# Mutating a minibinder against 8-oxo-dGTP diphosphatase

The target was 8-oxo-dGTP diphosphatase from Actinomycetes.

Target sequence: MPNQIIVAGAIIADCTLLVAQRDRPPELAGRWELPGGKVRAGETEPEALARELAEELGVEVAVGERLGGDIDLDSTATLRAYRVELIGGRPHPREHRALRWVTAAELHAVDWVPADRGWLAALADAL

Starting binder: RSPKYVRYSYRSKDMQLNFVVPAEFVERFKEQVKEIIEKYKDNEKIRRRYEKMLRLVELGEEMGGEGENKVVEENEEEQ

Predicted starting complex, target first:
Amino acid sequence: MPNQIIVAGAIIADCTLLVAQRDRPPELAGRWELPGGKVRAGETEPEALARELAEELGVEVAVGERLGGDIDLDSTATLRAYRVELIGGRPHPREHRALRWVTAAELHAVDWVPADRGWLAALADAL
Amino acid sequence: RSPKYVRYSYRSKDMQLNFVVPAEFVERFKEQVKEIIEKYKDNEKIRRRYEKMLRLVELGEEMGGEGENKVVEENEEEQ
Repeated sequence: MPNQIIVAGAIIADCTLLVAQRDRPPELAGRWELPGGKVRAGETEPEALARELAEELGVEVAVGERLGGDIDLDSTATLRAYRVELIGGRPHPREHRALRWVTAAELHAVDWVPADRGWLAALADAL
Repeated sequence: RSPKYVRYSYRSKDMQLNFVVPAEFVERFKEQVKEIIEKYKDNEKIRRRYEKMLRLVELGEEMGGEGENKVVEENEEEQ
């Protein structure tokens, strides 16, 4: 089976990071993540991330450089984070339970989806 | 077919930038970058980063040809 790439966006504005609260599955519900999703056949990673953020948040973005390292979920999926600039639209939760803007000082207090904790050092540096 | 976009790349000894902007939003992105430059004019690190982004967007405008997936690249050589 080919390894699935899942892209995630670190949307940063005014020295704060947008985090999104999962609503599913039950073991992750209520935990916070960088929003994103799976790369489809025929998409580049930036293209997929822009599409996912438009679908999930209703926003238009510029996709920047990689942020932090790859995170392997298991033998079938790899997570990759990108720095993201918000171009247009106001983020609203279309698929998430809630959205929150957090500062660097608040990062470690967020109840993260466990995998996303692997990006905390890179996120702190980007803020 | 695939969405049209512009890819920007810059590399120097002390800075590396790569970003992708949907072609239809380049003008909005440019205006946002200008606002960020003014807002953070006293923070040299942030200001320099966004000033370079603005230069790349402007370089892309000078090149024309936004009818395809476009690449705008600038490199500074090391000493």

All structures and binding outcomes here are computational predictions, not assay results.

## 1. K39→G

In the starting design, the initial reference, K39 on the binder's first helix formed a salt bridge with target loop residue D14. With glycine there, predicted affinity was lower.

No reliable bound arrangement emerged. Glycine removed the charge and may also have loosened the helix.

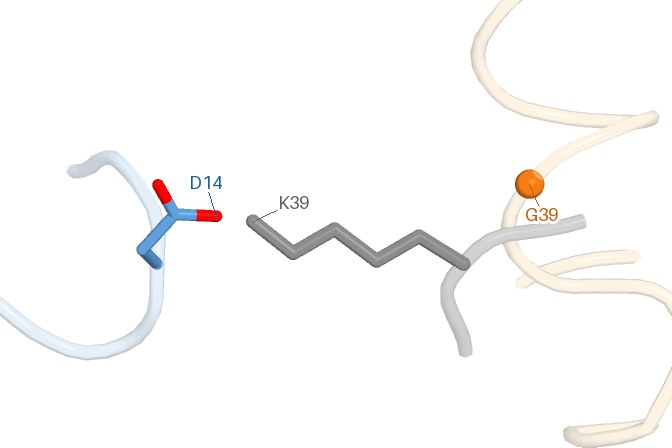
K39→G beside target D14, with the old side chain in gray, the new residue in orange and the target in blue. Throughout, dashed lines are the polar contacts of just the one model drawn; some don't hold up in repeat predictions, and the text doesn't count them.

## 2. Q32→T + N43→D

Q32, on the binder's first helix, hydrogen-bonded to the backbone of target L86, while binder loop residue N43 had no lasting contact. With both mutations, the complex was predicted to form about as readily.

T32 only grazed target L86 and I87, and D43 stayed unengaged, suggesting that glutamine's bond contributed little.

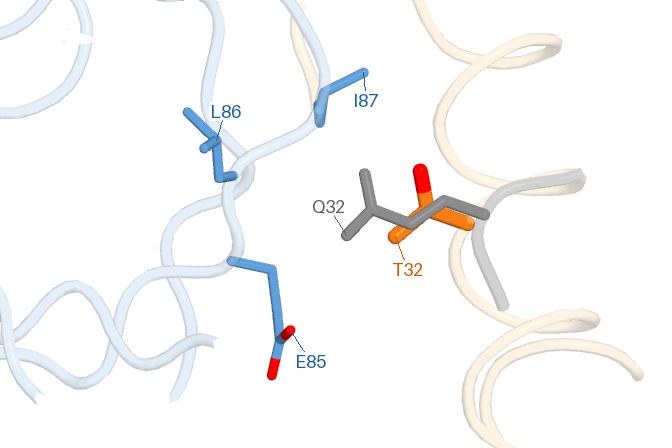
Q32→T beside target E85, L86 and I87.

## 3. Q32→T

This candidate replaced only the glutamine bonded to target L86. The computed consequence was roughly preserved binding.

Threonine now hydrogen-bonded to the backbone of target I87, while binder F29 lost its packing against target E85. Trading backbone partners apparently gained nothing, and the reference stood.

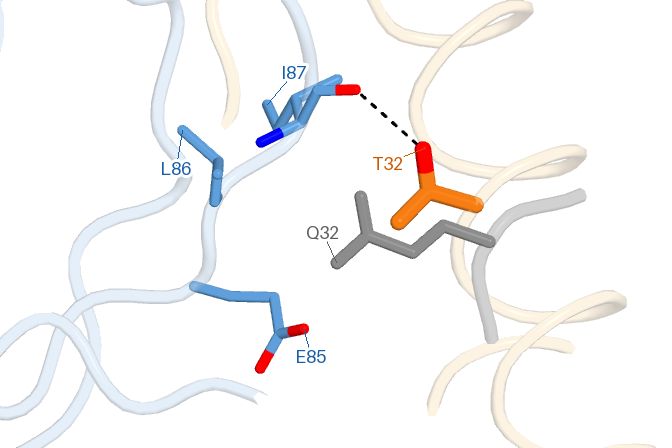
Q32→T with target residues E85, L86 and I87.

## 4. Q32→H

Histidine took the place of the same glutamine, the partner of target L86. In the prediction, this strongly favored complex formation, and the candidate became the reference.

H32 hydrogen-bonded to target E85 and rested against I87. A ring with polar nitrogens plausibly suited this pairing of acid and hydrocarbon better than glutamine or threonine. Elsewhere, binder N18 gained a hydrogen bond to target E65, while binder F25, F29 and R49 lost contacts with target I87, E85 and E65, respectively.

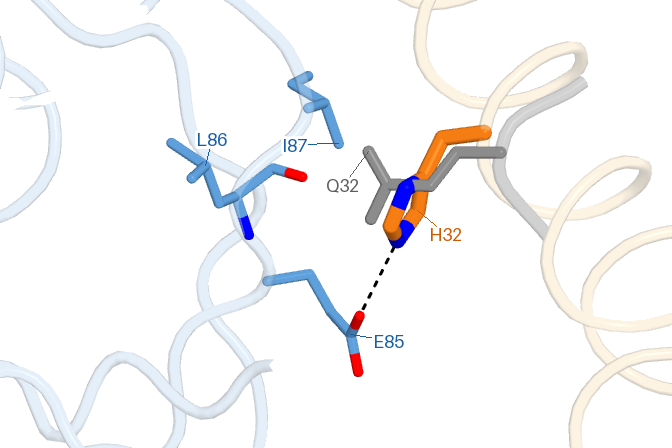
Q32→H beside target E85, L86 and I87.

## 5. I36→K

I36, on the binder's first helix, had no consistent target contact. The lysine variant's modelled affinity seemed about the same as the reference's.

K36 merely brushed target D14, probably too loosely for the opposite charges to matter. The reference was unchanged.

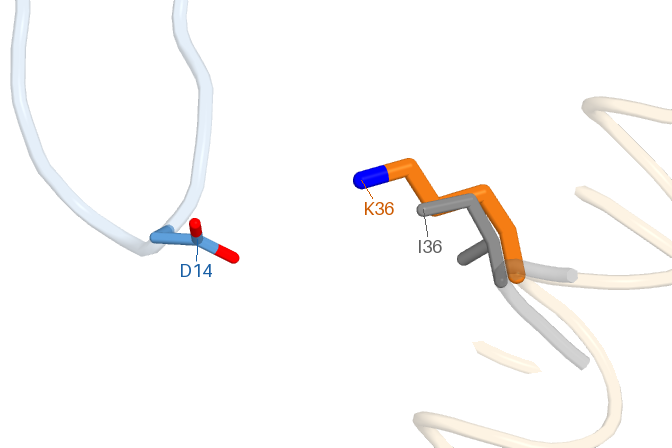
I36→K near target D14.

## 6. R28→G

R28, also on the binder's first helix, formed a salt bridge with target E60 and lay against I87. With glycine substituted, the complex was expected to form less readily.

G28 kept neither contact. Arginine likely served twice over, with its charged tip on the acid and its long stem on the isoleucine.

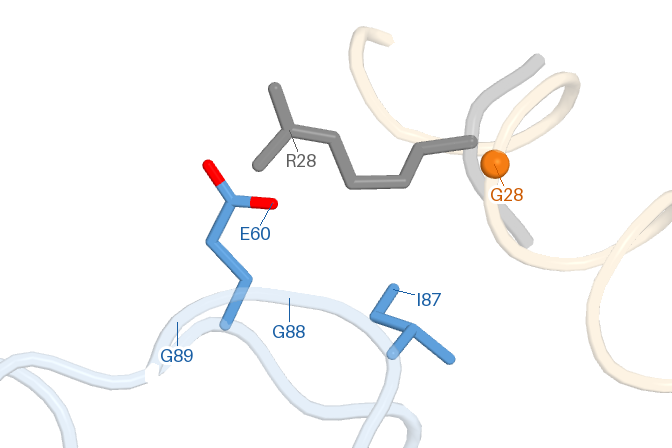
R28→G with target E60, I87, G88 and G89.

## 7. F25→A + I36→K

On the binder's first helix, F25 leaned against target E60, and I36 lacked a steady partner. The predicted consequence of mutating both was strengthened binding, and both were carried into the new reference.

A25 still touched E60, K36 made no lasting contact, and binder E24 came near the like-charged E60. Since I36→K alone had changed little, alanine probably supplied the gain, perhaps by relieving crowding.

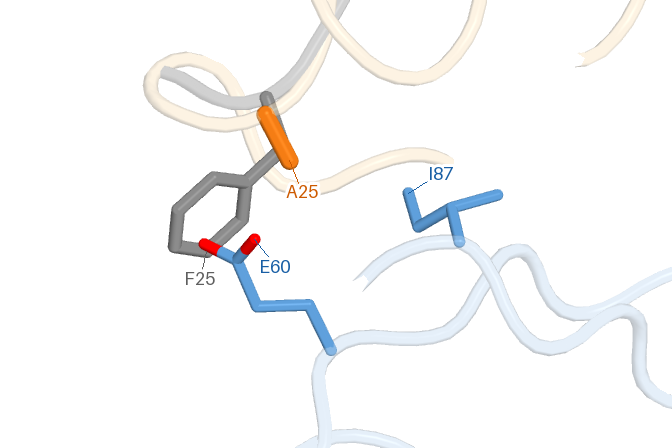
F25→A beside target E60 and I87.

## 8. P22→W

P22, on the binder's second strand, made glancing contact with target V61. Tryptophan was predicted to disfavor complex formation strongly.

W22 only skimmed target A50, so the contacts did not explain the loss. Proline may have helped shape the backbone leading into the first helix.

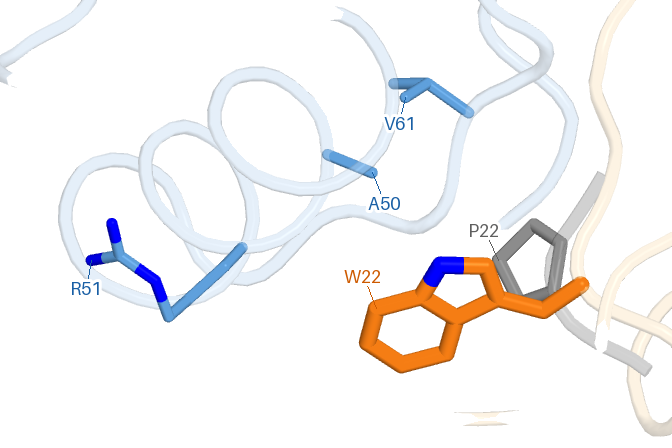
P22→W with target A50, R51 and V61.

## 9. Y5→K

Y5, on the binder's first strand, rested against E47 in a target helix. The lysine variant's computed affinity was far lower than the reference's.

K5 still lay against E47, but formed no salt bridge. Binder N18 lost a hydrogen bond to target E65, while binder R49 paired with E65 and approached the like-charged target R83. Tyrosine's broad ring seemingly offered more here than a complementary charge.

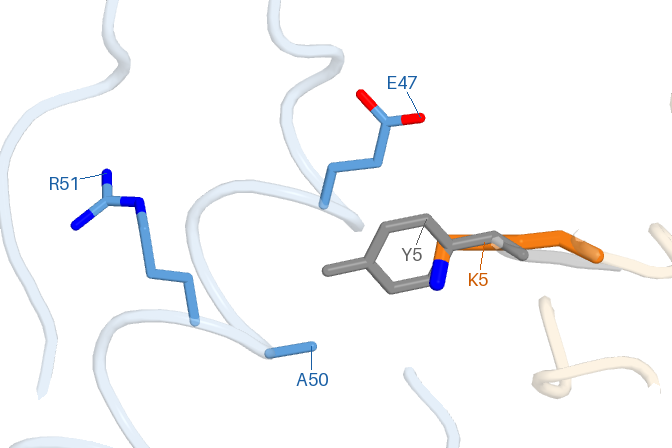
Y5→K beside target E47, A50 and R51.

## 10. A25→L + F29→N

On the binder's first helix, A25 touched target E60, and F29 covered target A62 and I87. With both replaced, the complex was predicted to form far less readily.

The binder could not be placed with confidence. Leucine may have crowded E60, or polar asparagine may have suited the nonpolar patch poorly, but this candidate could not separate those effects.

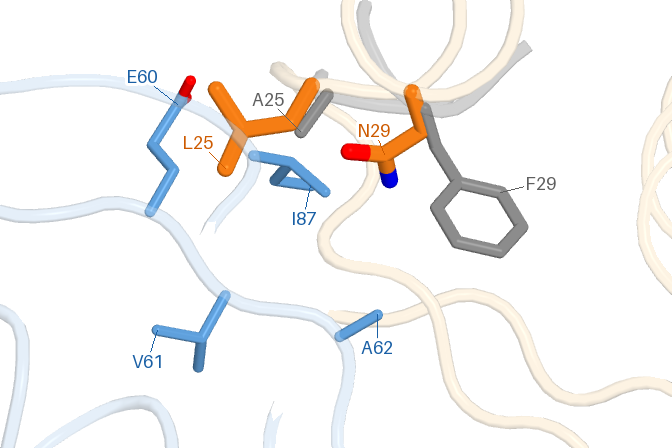
A25→L + F29→N laid onto the reference's pose, with target E60, V61, A62 and I87.

## 11. Y50→L

Y50, on the binder's second helix, both hydrogen-bonded to and pressed against target E85. The modelled consequence of leucine was weakened binding.

L50 had no steady contact, presumably because it lacked tyrosine's reach and hydroxyl. A new salt bridge from binder K36 to E85 did not make up the difference.

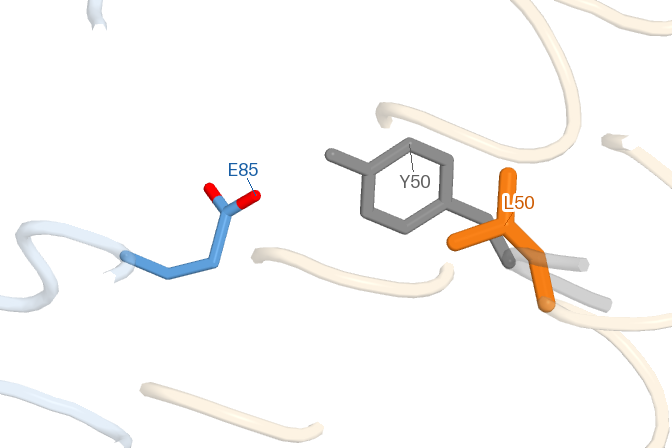
Y50→L near target E85.

## 12. A25→Y

Binder A25 sat against target E60. According to the prediction, tyrosine there disfavored complex formation.

Y25 hydrogen-bonded to E60 and packed against both it and target I87, and binder E24 no longer sat near E60. These attractive-looking changes did not explain the outcome. As with the original phenylalanine, bulk may have kept the helix from settling well.

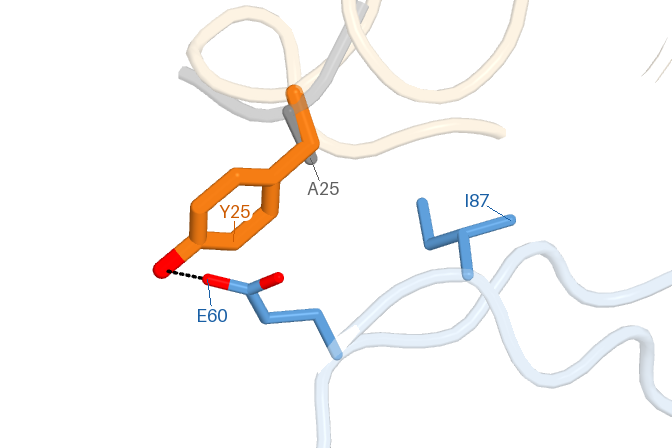
A25→Y beside target E60 and I87.

## 13. N18→H

N18, on the binder's second strand, hydrogen-bonded to target E65 through both backbone and side chain. The histidine variant's predicted affinity fell below the reference's.

H18 kept the backbone bond, but its ring simply rested on E65. Asparagine's amide probably had better geometry for bonding to this acid.

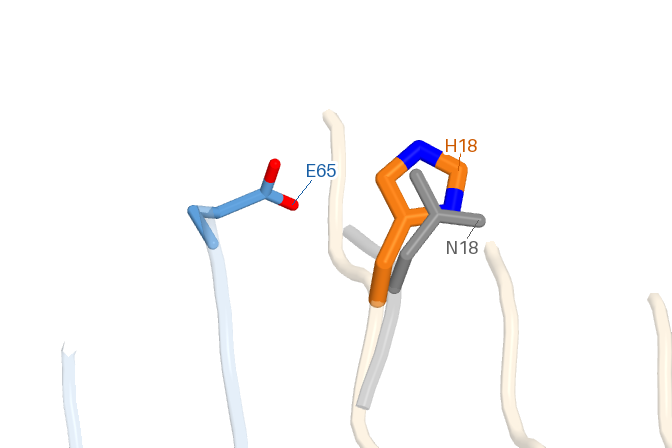
N18→H beside target E65.

## 14. L17→G

L17, on the same binder strand, scarcely reached target E65. With glycine in its place, the complex was expected to form much less readily.

No dependable pose emerged, and so faint a contact could hardly account for that. Leucine may instead have supported the binder's fold, with flexible glycine unsettling the strand that paired with the target.

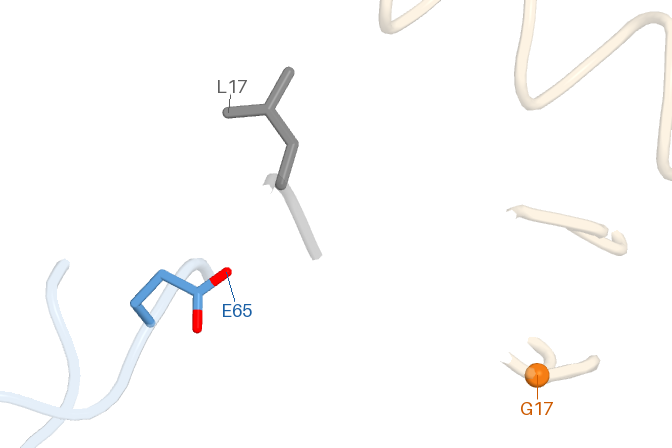
L17→G laid onto the reference's pose, near target E65.

## 15. Y5→E + E24→Y

Binder Y5 lay against target E47, while E24, on the binder's first helix, sat near the like-charged target E60. The computed consequence of this pair was weakened binding.

E5 hydrogen-bonded to target T44 but put negative charge beside E47. Y24 packed against E60, and binder K4 gained a salt bridge with E47. A cost from losing Y5 would agree with candidate 9, though neither mutation was tested alone.

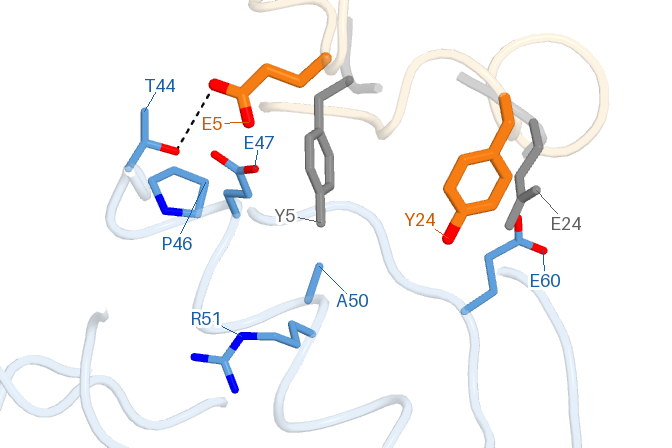
Y5→E + E24→Y with target residues including T44, E47 and E60.

## 16. M53→Q

M53, on the binder's second helix, lightly touched target E85. Glutamine was predicted to leave complex formation essentially unaffected.

Q53 had no persistent contact, suggesting a peripheral position. The mutation was not kept.

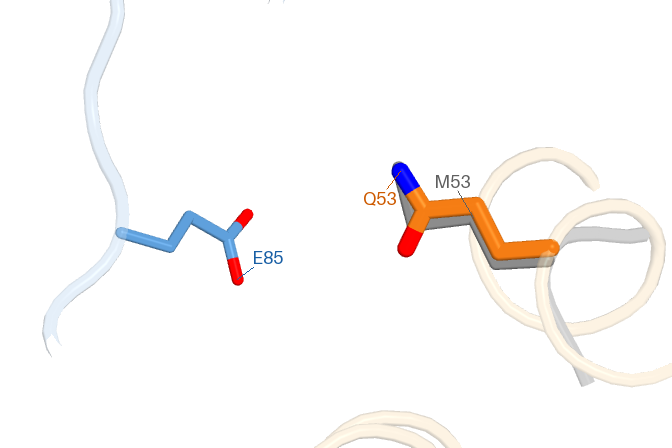
M53→Q near target E85.

## 17. A25→K

Lysine replaced binder A25, which lay against target E60. This variant's modelled affinity was lower than the reference's.

K25 touched E60 without forming a salt bridge. Binder R28 gained packing against target I87 and binder R49 paired with target E65, but binder N18 lost a hydrogen bond to E65. Together with phenylalanine and tyrosine, lysine suggested that size mattered more than charge here.

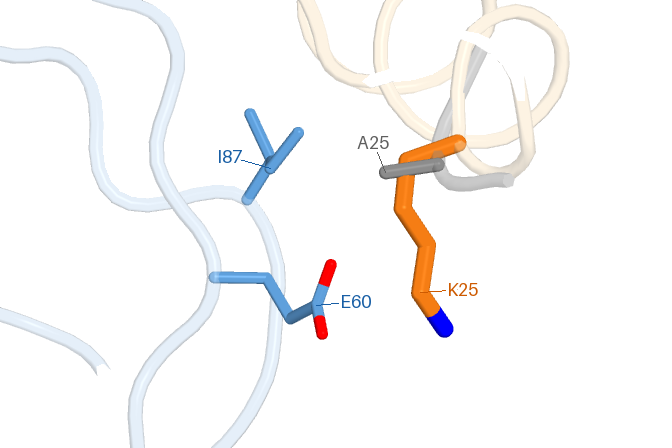
A25→K beside target E60 and I87.

## 18. F29→L

F29, on the binder's first helix, covered target A62 and I87. Leucine favored complex formation in the prediction, and this candidate became the reference.

L29 packed against I87 alone, but binder N18, R28 and H32 gained packing against target E65, I87 and E85, respectively. Binder E24 also no longer sat close to target E60. A smaller, still hydrophobic side chain may have let its neighbors settle closer.

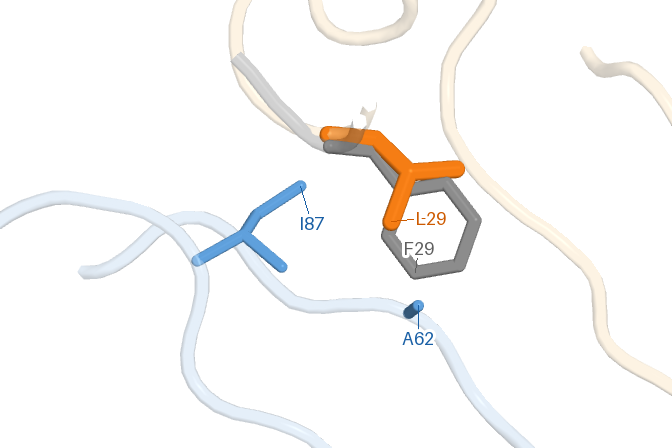
F29→L beside target A62 and I87.

## What this target wants from a binder

Candidate 18 was the best overall, carrying F25→A + F29→L + Q32→H + I36→K. It had a confidently modelled interface and was predicted to bind far better than the starting design.

Final binder: RSPKYVRYSYRSKDMQLNFVVPAEAVERLKEHVKEKIEKYKDNEKIRRRYEKMLRLVELGEEMGGEGENKVVEENEEEQ

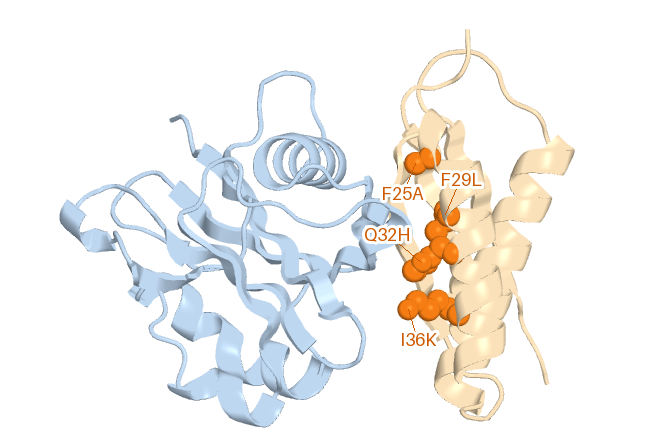
The final complex, with the target in pale blue, the binder in pale orange and side chains that differ from the start as orange spheres.

The predictions favor a binder that lays a strand alongside the target's and sets a helix next to it. On the strand, binder V20 pairs backbones with target V63 and packs against P46, while asparagine at binder position 18 hydrogen-bonds to target E65.

On the helix, they favor tiny alanine at 25, arginine at 28 for target E60 and I87, mid-sized hydrophobic leucine at 29 for I87, histidine at 32 for E85 and I87, and lysine at 39 for D14. Binder tyrosines at 5 and 50 complete the interface against target E47 and E85. Binder positions 36, 43 and 53 tolerated the substitutions tried.

The predictions argue against bulk at binder position 25, glycine in place of the salt-bridging residues, and swapping the interface tyrosines for charged or shorter side chains. They also favor keeping binder L17 and P22, which hardly contact the target but may hold the binder in shape.